# Changes to a helical minibinder against YabP

The binder covered a patch of β-strands and adjoining loops on the sporulation protein YabP from a Clostridia bacterium, where exposed hydrophobic side chains lay among several asparagines. All structures and outcomes here were computed, with each design judged at its predicted interface, and none was measured.

Target sequence: MEGIRQHQINLNNRAEFAATGVSHVDNYDDKLVTVETEMGTLIIKGEGLNINNLNLNEGTLEISGRIDQLTYSESQGKKARGMLQKIFK

Starting binder, 64 residues: SEEEIRRIARSEELRRRFVERLRRVKGEGARRMANFVADQLPKADLDQRIAILRIGANFLRRLQ

A model of the two together, with the target as the first chain:
């Protein structure tokens, strides 16, 4: 039961999503939000997604919209994924 | 680039121009992004501003 920082999520009615332990957001549009968390990369798919609040100092994220899928993936690709989806200008 | 993002983050005028650039893009996705950036930037310290601008710039890149 070792954890450096708590990562918690709350999903209400598949419409209001909140998370802690968020370190940054890699990608955001109305159908996809990709975030890095203390427990890996969290991929959020849906429709009409809005990031209503992002506070990286507190590690918190709030999203509204229709949530269709929540998927965690391994974080070892963080730098590589960042390079692929990073601002390339 | 990260350097360009940091420059924008440090300048209120460049942040305003960045929001205006987002608002000129057509589409519901761009509207949501512009509102997100415009709402969050005034609440943000430097590190937060860099993070917010990176999200917006990545969005603009995907439109091209």
């Amino acid at each position: 039961m070792e954890g450096i920082r708590q990562h918690q999520i709350n999903l209400n009615n598949r419409a209001e999503f909140a998370a802690t332990g968020v370190s940054h957001v890699d990608n955001y549009d109305d159908k996809l939000v990709t975030v890095e968390t203390e427990m890996g990369t969290l991929i959020i798919k849906g429709e009409g997604l809005n990031i209503n609040n992002l506070n990286l100092n507190e590690g918190t994220l709030e999203i509204s919209g229709r949530i269709d899928q929540l998927t965690y993936s391994e974080s070892q690709g963080k730098k590589a994924r960042g390079m692929l989806q990073k601002i390339f200008k | 680039s990260e350097e360009e993002i940091r420059r924008i983050a440090r300048s209120e005028e460049l942040r305003r121009r960045f929001v205006e650039r987002l608002r000129r893009v057509k589409g519901e996705g761009a509207r949501r992004m512009a509102n997100f950036v415009a709402d969050q930037l005034p609440k943000a310290d430097l590190d937060q501003r860099i993070a917010i601008l990176r999200i917006g710039a990545n969005f603009l890149r995907r439109l091209q």

On binder helix 3, R32 lay against target D30, G48 and N50, M33 against Y28, and F36 against Y28 and I51, while Q40 hydrogen-bonded to the backbone of N52. From the following loop, D45 bonded to target N57. On helix 4, Q48 bonded to the backbone of target L54 and L56, A51 touched L56, I55 rested on V25 and Y28, and R62 bonded to N27.

Each mutant was made from and compared with the parent, meaning the best design up to that point. Changes always refer to binder residues.

## 1. R32→E/A57→V

This pair of changes sharply lowered predicted affinity. R32 had hydrogen-bonded to target N50 and lain beside D30, whereas A57, on helix 4, had no lasting target contact. The mutant could not be placed reliably on the target. A glutamate near D30 may have been repelled, but the valine could also have contributed.

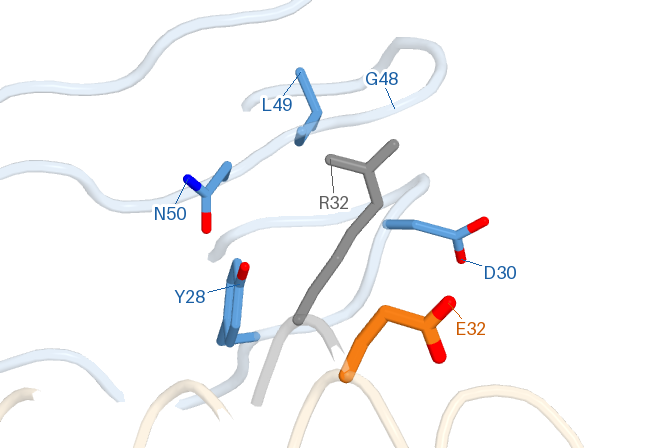
R32→E near target D30, G48 and N50, with the old side chain in gray, the new one in orange and target residues in blue. Throughout, dashed lines are the polar contacts of just the one model drawn; the text goes by what most predictions agree on, which may be fewer bonds.

## 2. E2→K

Carrying E2→K, the binder was predicted to attach far less firmly. E2, on helix 1, had made no consistent contact with the target, yet reversing its charge left no dependable model of the complex. The contacts did not explain this.

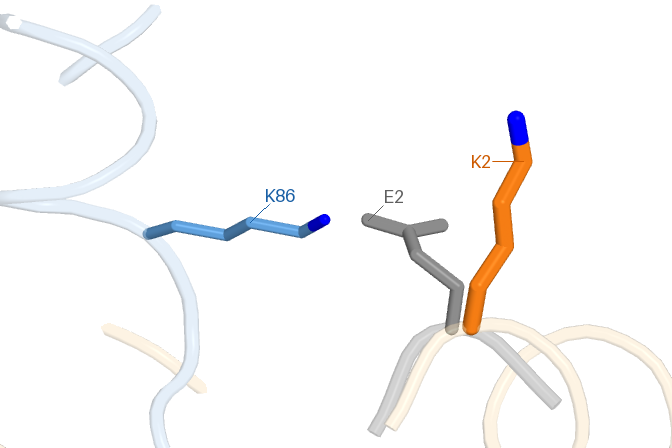
E2→K near target K86, with the mutant overlaid on the parent's pose.

## 3. R54→M

Once R54→M was made, the modelled interaction was severely undermined, and the binding position became uncertain. R54 sat on helix 4 without a steady target partner, so no lost contact accounted for the result. The starting design remained the parent.

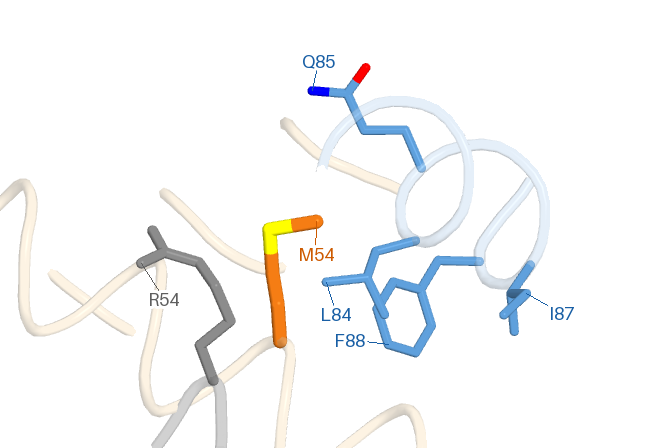
R54→M near target L84, Q85, I87 and F88.

## 4. Q48→T

The change Q48→T raised predicted affinity. On helix 4, the glutamine had bonded to the backbone of target L54 and L56 and leaned against N55 and L56. Threonine kept the L56 backbone bond and nestled against L54. The binder also shifted, so that its Q40 met target N53 and took up a bond to the L54 backbone. The shorter side chain may have let the helices settle better along this stretch. This mutant became the parent.

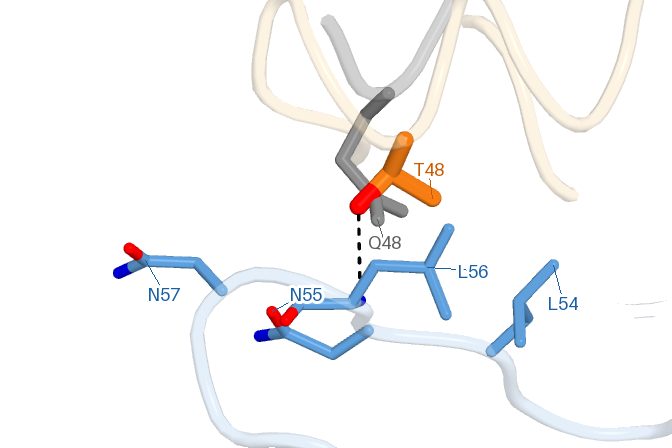
Q48→T beside target L54, N55, L56 and N57.

## 5. F36→N/D39→W

With F36→N/D39→W, the binder was expected to hold much less firmly. On helix 3, F36 had rested on target Y28 and I51, while D39 only grazed N52. No reliable complex emerged for the mutant. Replacing the ring with a small amide probably gave up hydrophobic contact, though crowding by the tryptophan was also possible.

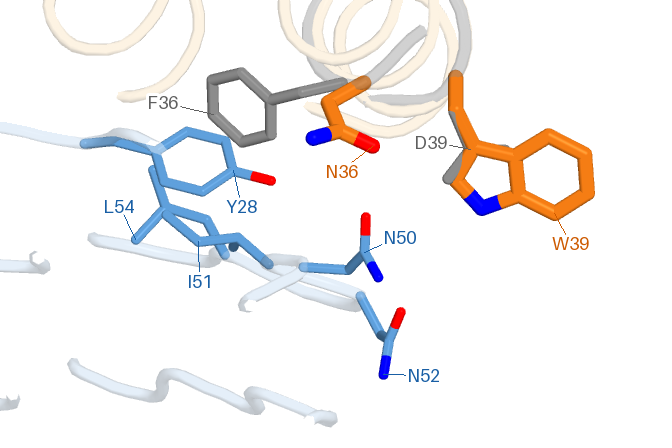
F36→N/D39→W near target Y28, I51 and N52, overlaid on the parent's pose.

## 6. D47→K

After D47→K, the modelled interaction was greatly strengthened. The short aspartate on helix 4 had scarcely reached target L56, whereas lysine lay against it. Lysine's hydrocarbon stem suits a leucine neighbor, and removing the negative charge may also have helped. The mutant became the parent, now carrying K47 and T48.

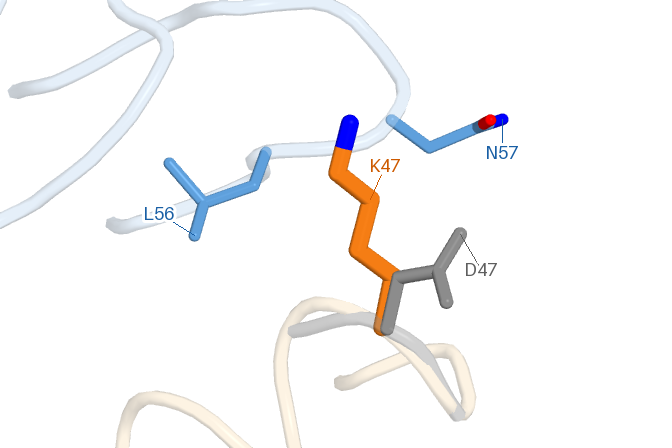
D47→K beside target L56 and N57.

## 7. K47→E

Changing K47→E lowered predicted affinity. Glutamate still lay against target L56, and binder M33 gained contact with Y28. Reaching L56 was therefore not enough, and a carboxylate seemed poorly suited to this spot. The parent kept its lysine.

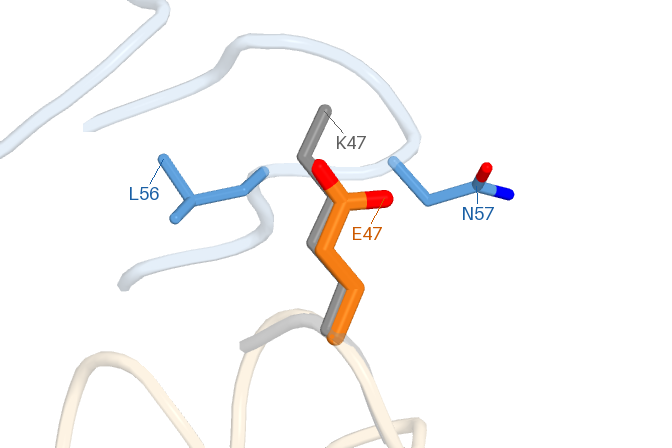
K47→E beside target L56 and N57.

## 8. F36→Y

Carrying F36→Y, the binder was predicted to attach far more weakly, with no trustworthy placement on the target. Tyrosine only added a hydroxyl to the ring that had lain on target Y28 and I51. The site may have been too tight or too nonpolar to accept it.

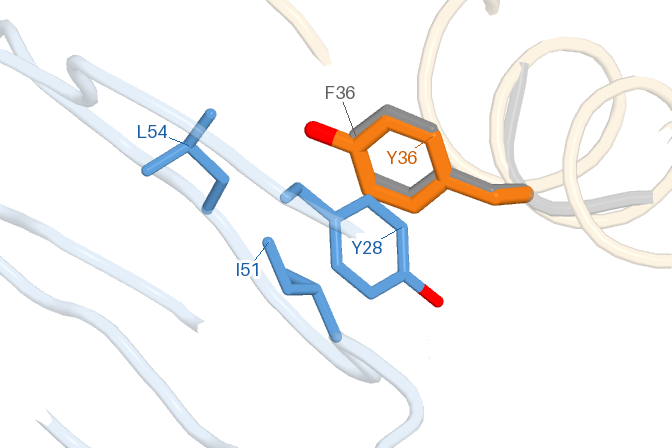
F36→Y near target Y28, I51 and L54, overlaid on the parent's pose.

## 9. T48→F

Once T48→F was made, the computed interaction was badly weakened. Threonine had fitted against target L54 and bonded to the L56 backbone, while the mutant yielded no dependable complex. A phenylalanine side chain cannot make that bond, and its ring was probably too bulky so close to the target's main chain.

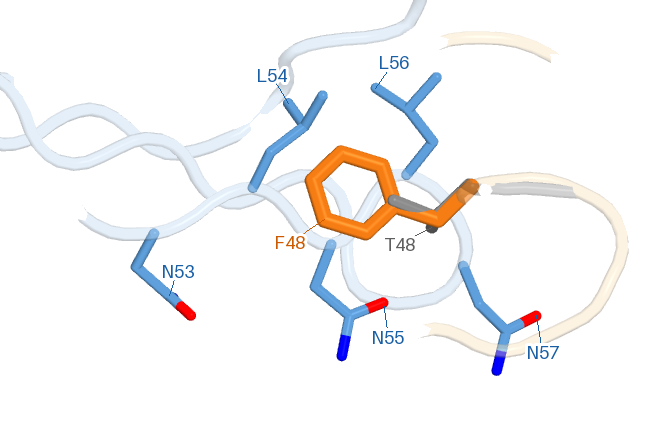
T48→F near target N53 through N57, overlaid on the parent's pose.

## 10. R32→N

The change R32→N reduced predicted affinity. Arginine had stretched along target D30 and G48 and hydrogen-bonded to N50, but asparagine only brushed N50. Although it could form hydrogen bonds, it was apparently too short to span this site. The parent kept R32.

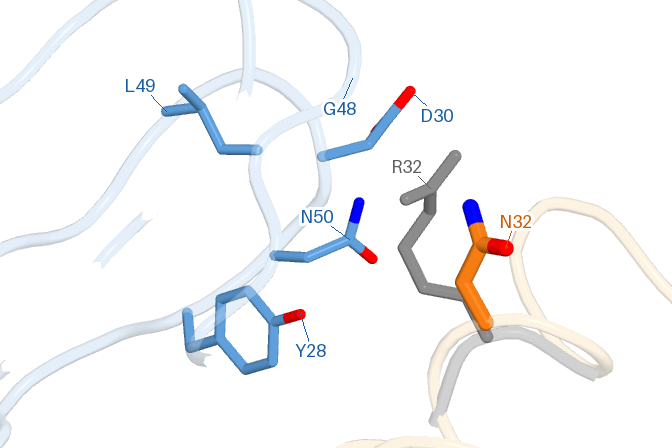
R32→N near target D30, G48 and N50.

## 11. R32→V/F36→L

With R32→V/F36→L, the binder was expected to attach much less firmly and could not be positioned with any certainty. Valine lacked arginine's reach and its means of bonding to target N50, and leucine offered no flat ring to Y28 and I51. Either loss, or both, could have been responsible.

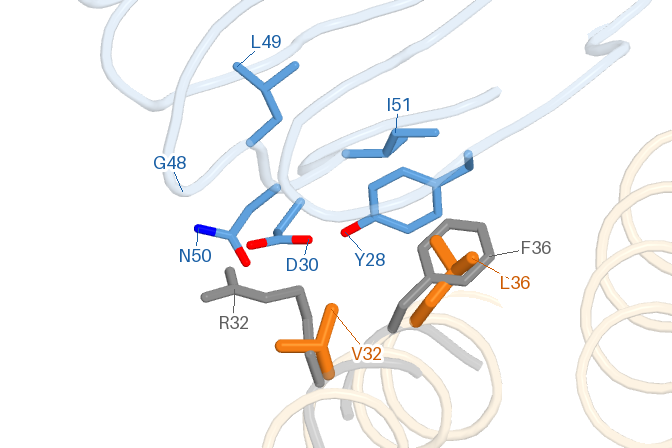
R32→V/F36→L near target Y28, D30, N50 and I51, overlaid on the parent's pose.

## 12. A34→T/N35→R

After A34→T/N35→R, the modelled interaction was strengthened. Neither helix 3 position had been in steady contact with the target. T34 still was not, but the long R35 side chain hydrogen-bonded to target N50, which binder R32 also held. That bond was the likelier source of the gain, although the changes were not tested separately. Both passed into the new parent.

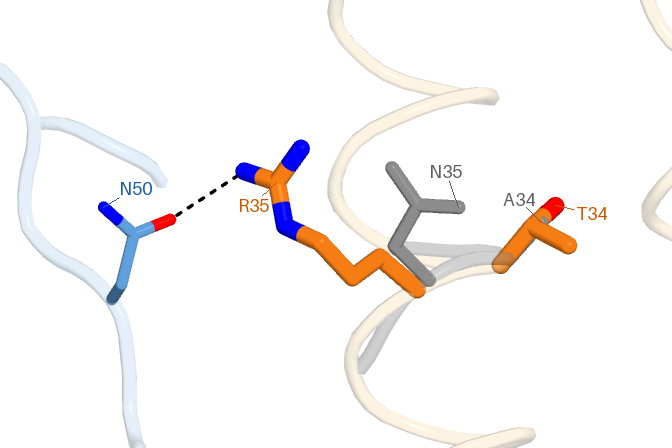
A34→T/N35→R near target N50.

## 13. R32→K/M33→V

Together, R32→K/M33→V lowered predicted affinity steeply. Lysine lay against target Y28 and D30, formed a salt bridge with D30 and bonded to the L49 backbone, but it lost arginine's contacts with G48 and N50. Valine gave up the light touch that M33 had on Y28. The salt bridge did not rescue the pair. Losing the N50 bond may have mattered, as may valine's poor fit in a helix.

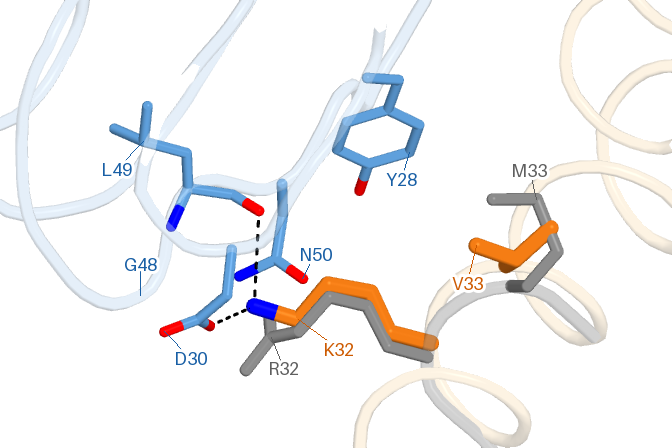
R32→K/M33→V near target Y28, D30, L49 and N50.

## 14. R15→Q

Carrying R15→Q, the binder was predicted to attach about as firmly as the parent. Neither side chain at this helix 2 position engaged the target, consistent with the small effect. The change was not kept.

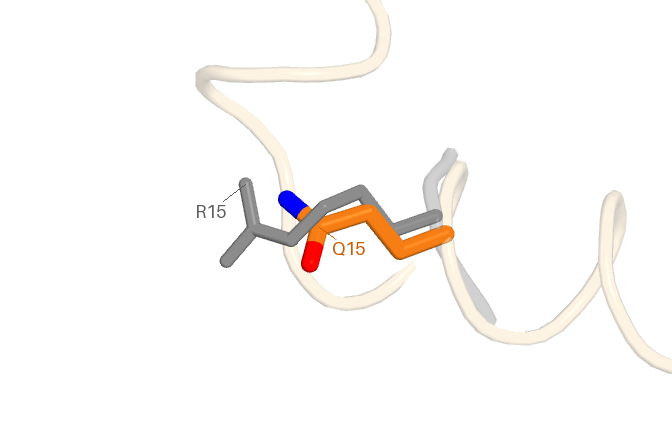
R15→Q, with no target residue close enough to be drawn.

## 15. R32→V/M33→N

Once R32→V/M33→N was made, the modelled interaction was strongly undermined. Valine touched target Y28 and D30 but lost G48 and the bond to N50. Asparagine, like the methionine before it, only skimmed Y28. The contacts pointed to the missing arginine, though asparagine may also have unsettled helix 3. The parent stayed as it was.

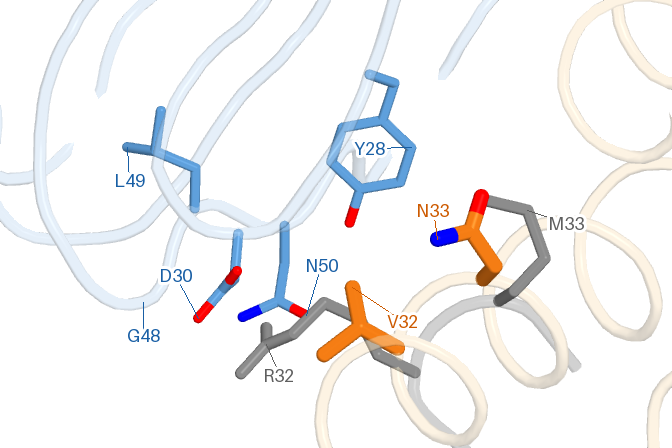
R32→V/M33→N near target Y28, D30, G48 and N50.

## 16. K47→L

The change K47→L left predicted affinity about the same. Leucine lay against target L56 as lysine had, suggesting that positive charge was unnecessary here. A hydrocarbon surface without an acidic group seemed to be enough. The parent kept K47.

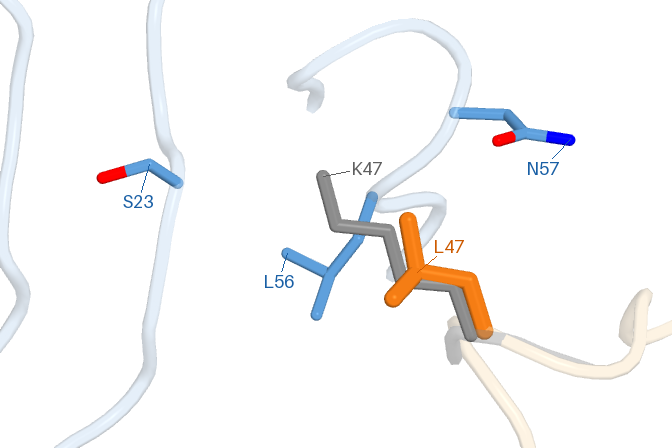
K47→L near target S23, L56 and N57.

## The resulting design

The best design was mutant 12, which carried A34→T/N35→R/D47→K/Q48→T. It was predicted to bind far better than the starting binder, and its interface was modelled with confidence.

Final sequence: SEEEIRRIARSEELRRRFVERLRRVKGEGARRMTRFVADQLPKADLKTRIAILRIGANFLRRLQ

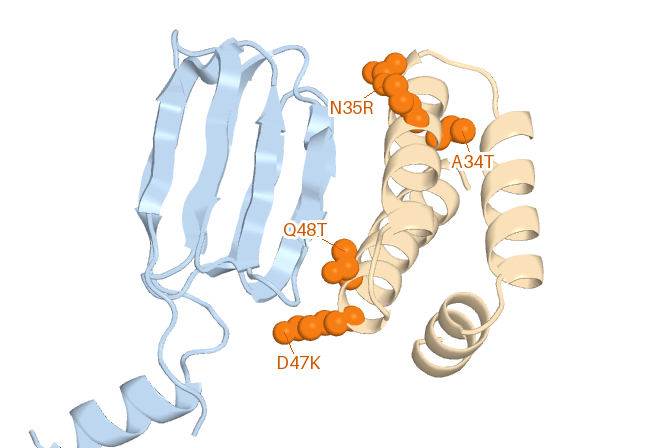
The final complex, with the target in pale blue, the binder in pale orange and side chains that differ from the start as orange spheres.

## What the predictions favor on this surface

On helix 3, the predictions favored arginine at binder position 32, spanning target D30, G48 and N50, and phenylalanine at 36, over Y28 and I51. Every mutant that replaced either fared worse, including those with the close substitutes lysine (as part of a pair) and tyrosine. Arginine at 35, introduced alongside T34, added a bond to N50.

On helix 4, position 47 favored lysine or leucine against target L56, and acidic residues are best avoided there. Position 48 favored a small hydrogen-bonding threonine by L54 and L56, over glutamine and especially over a bulky ring.

The rest of the final interface was never varied. Binder Q40 bonded to the backbone of target N52 and L54, K43 bonded to N53, D45 touched N57, and I55 covered V25 and Y28. Positions without target contacts also call for care, since E2→K and R54→M were both predicted to be very costly.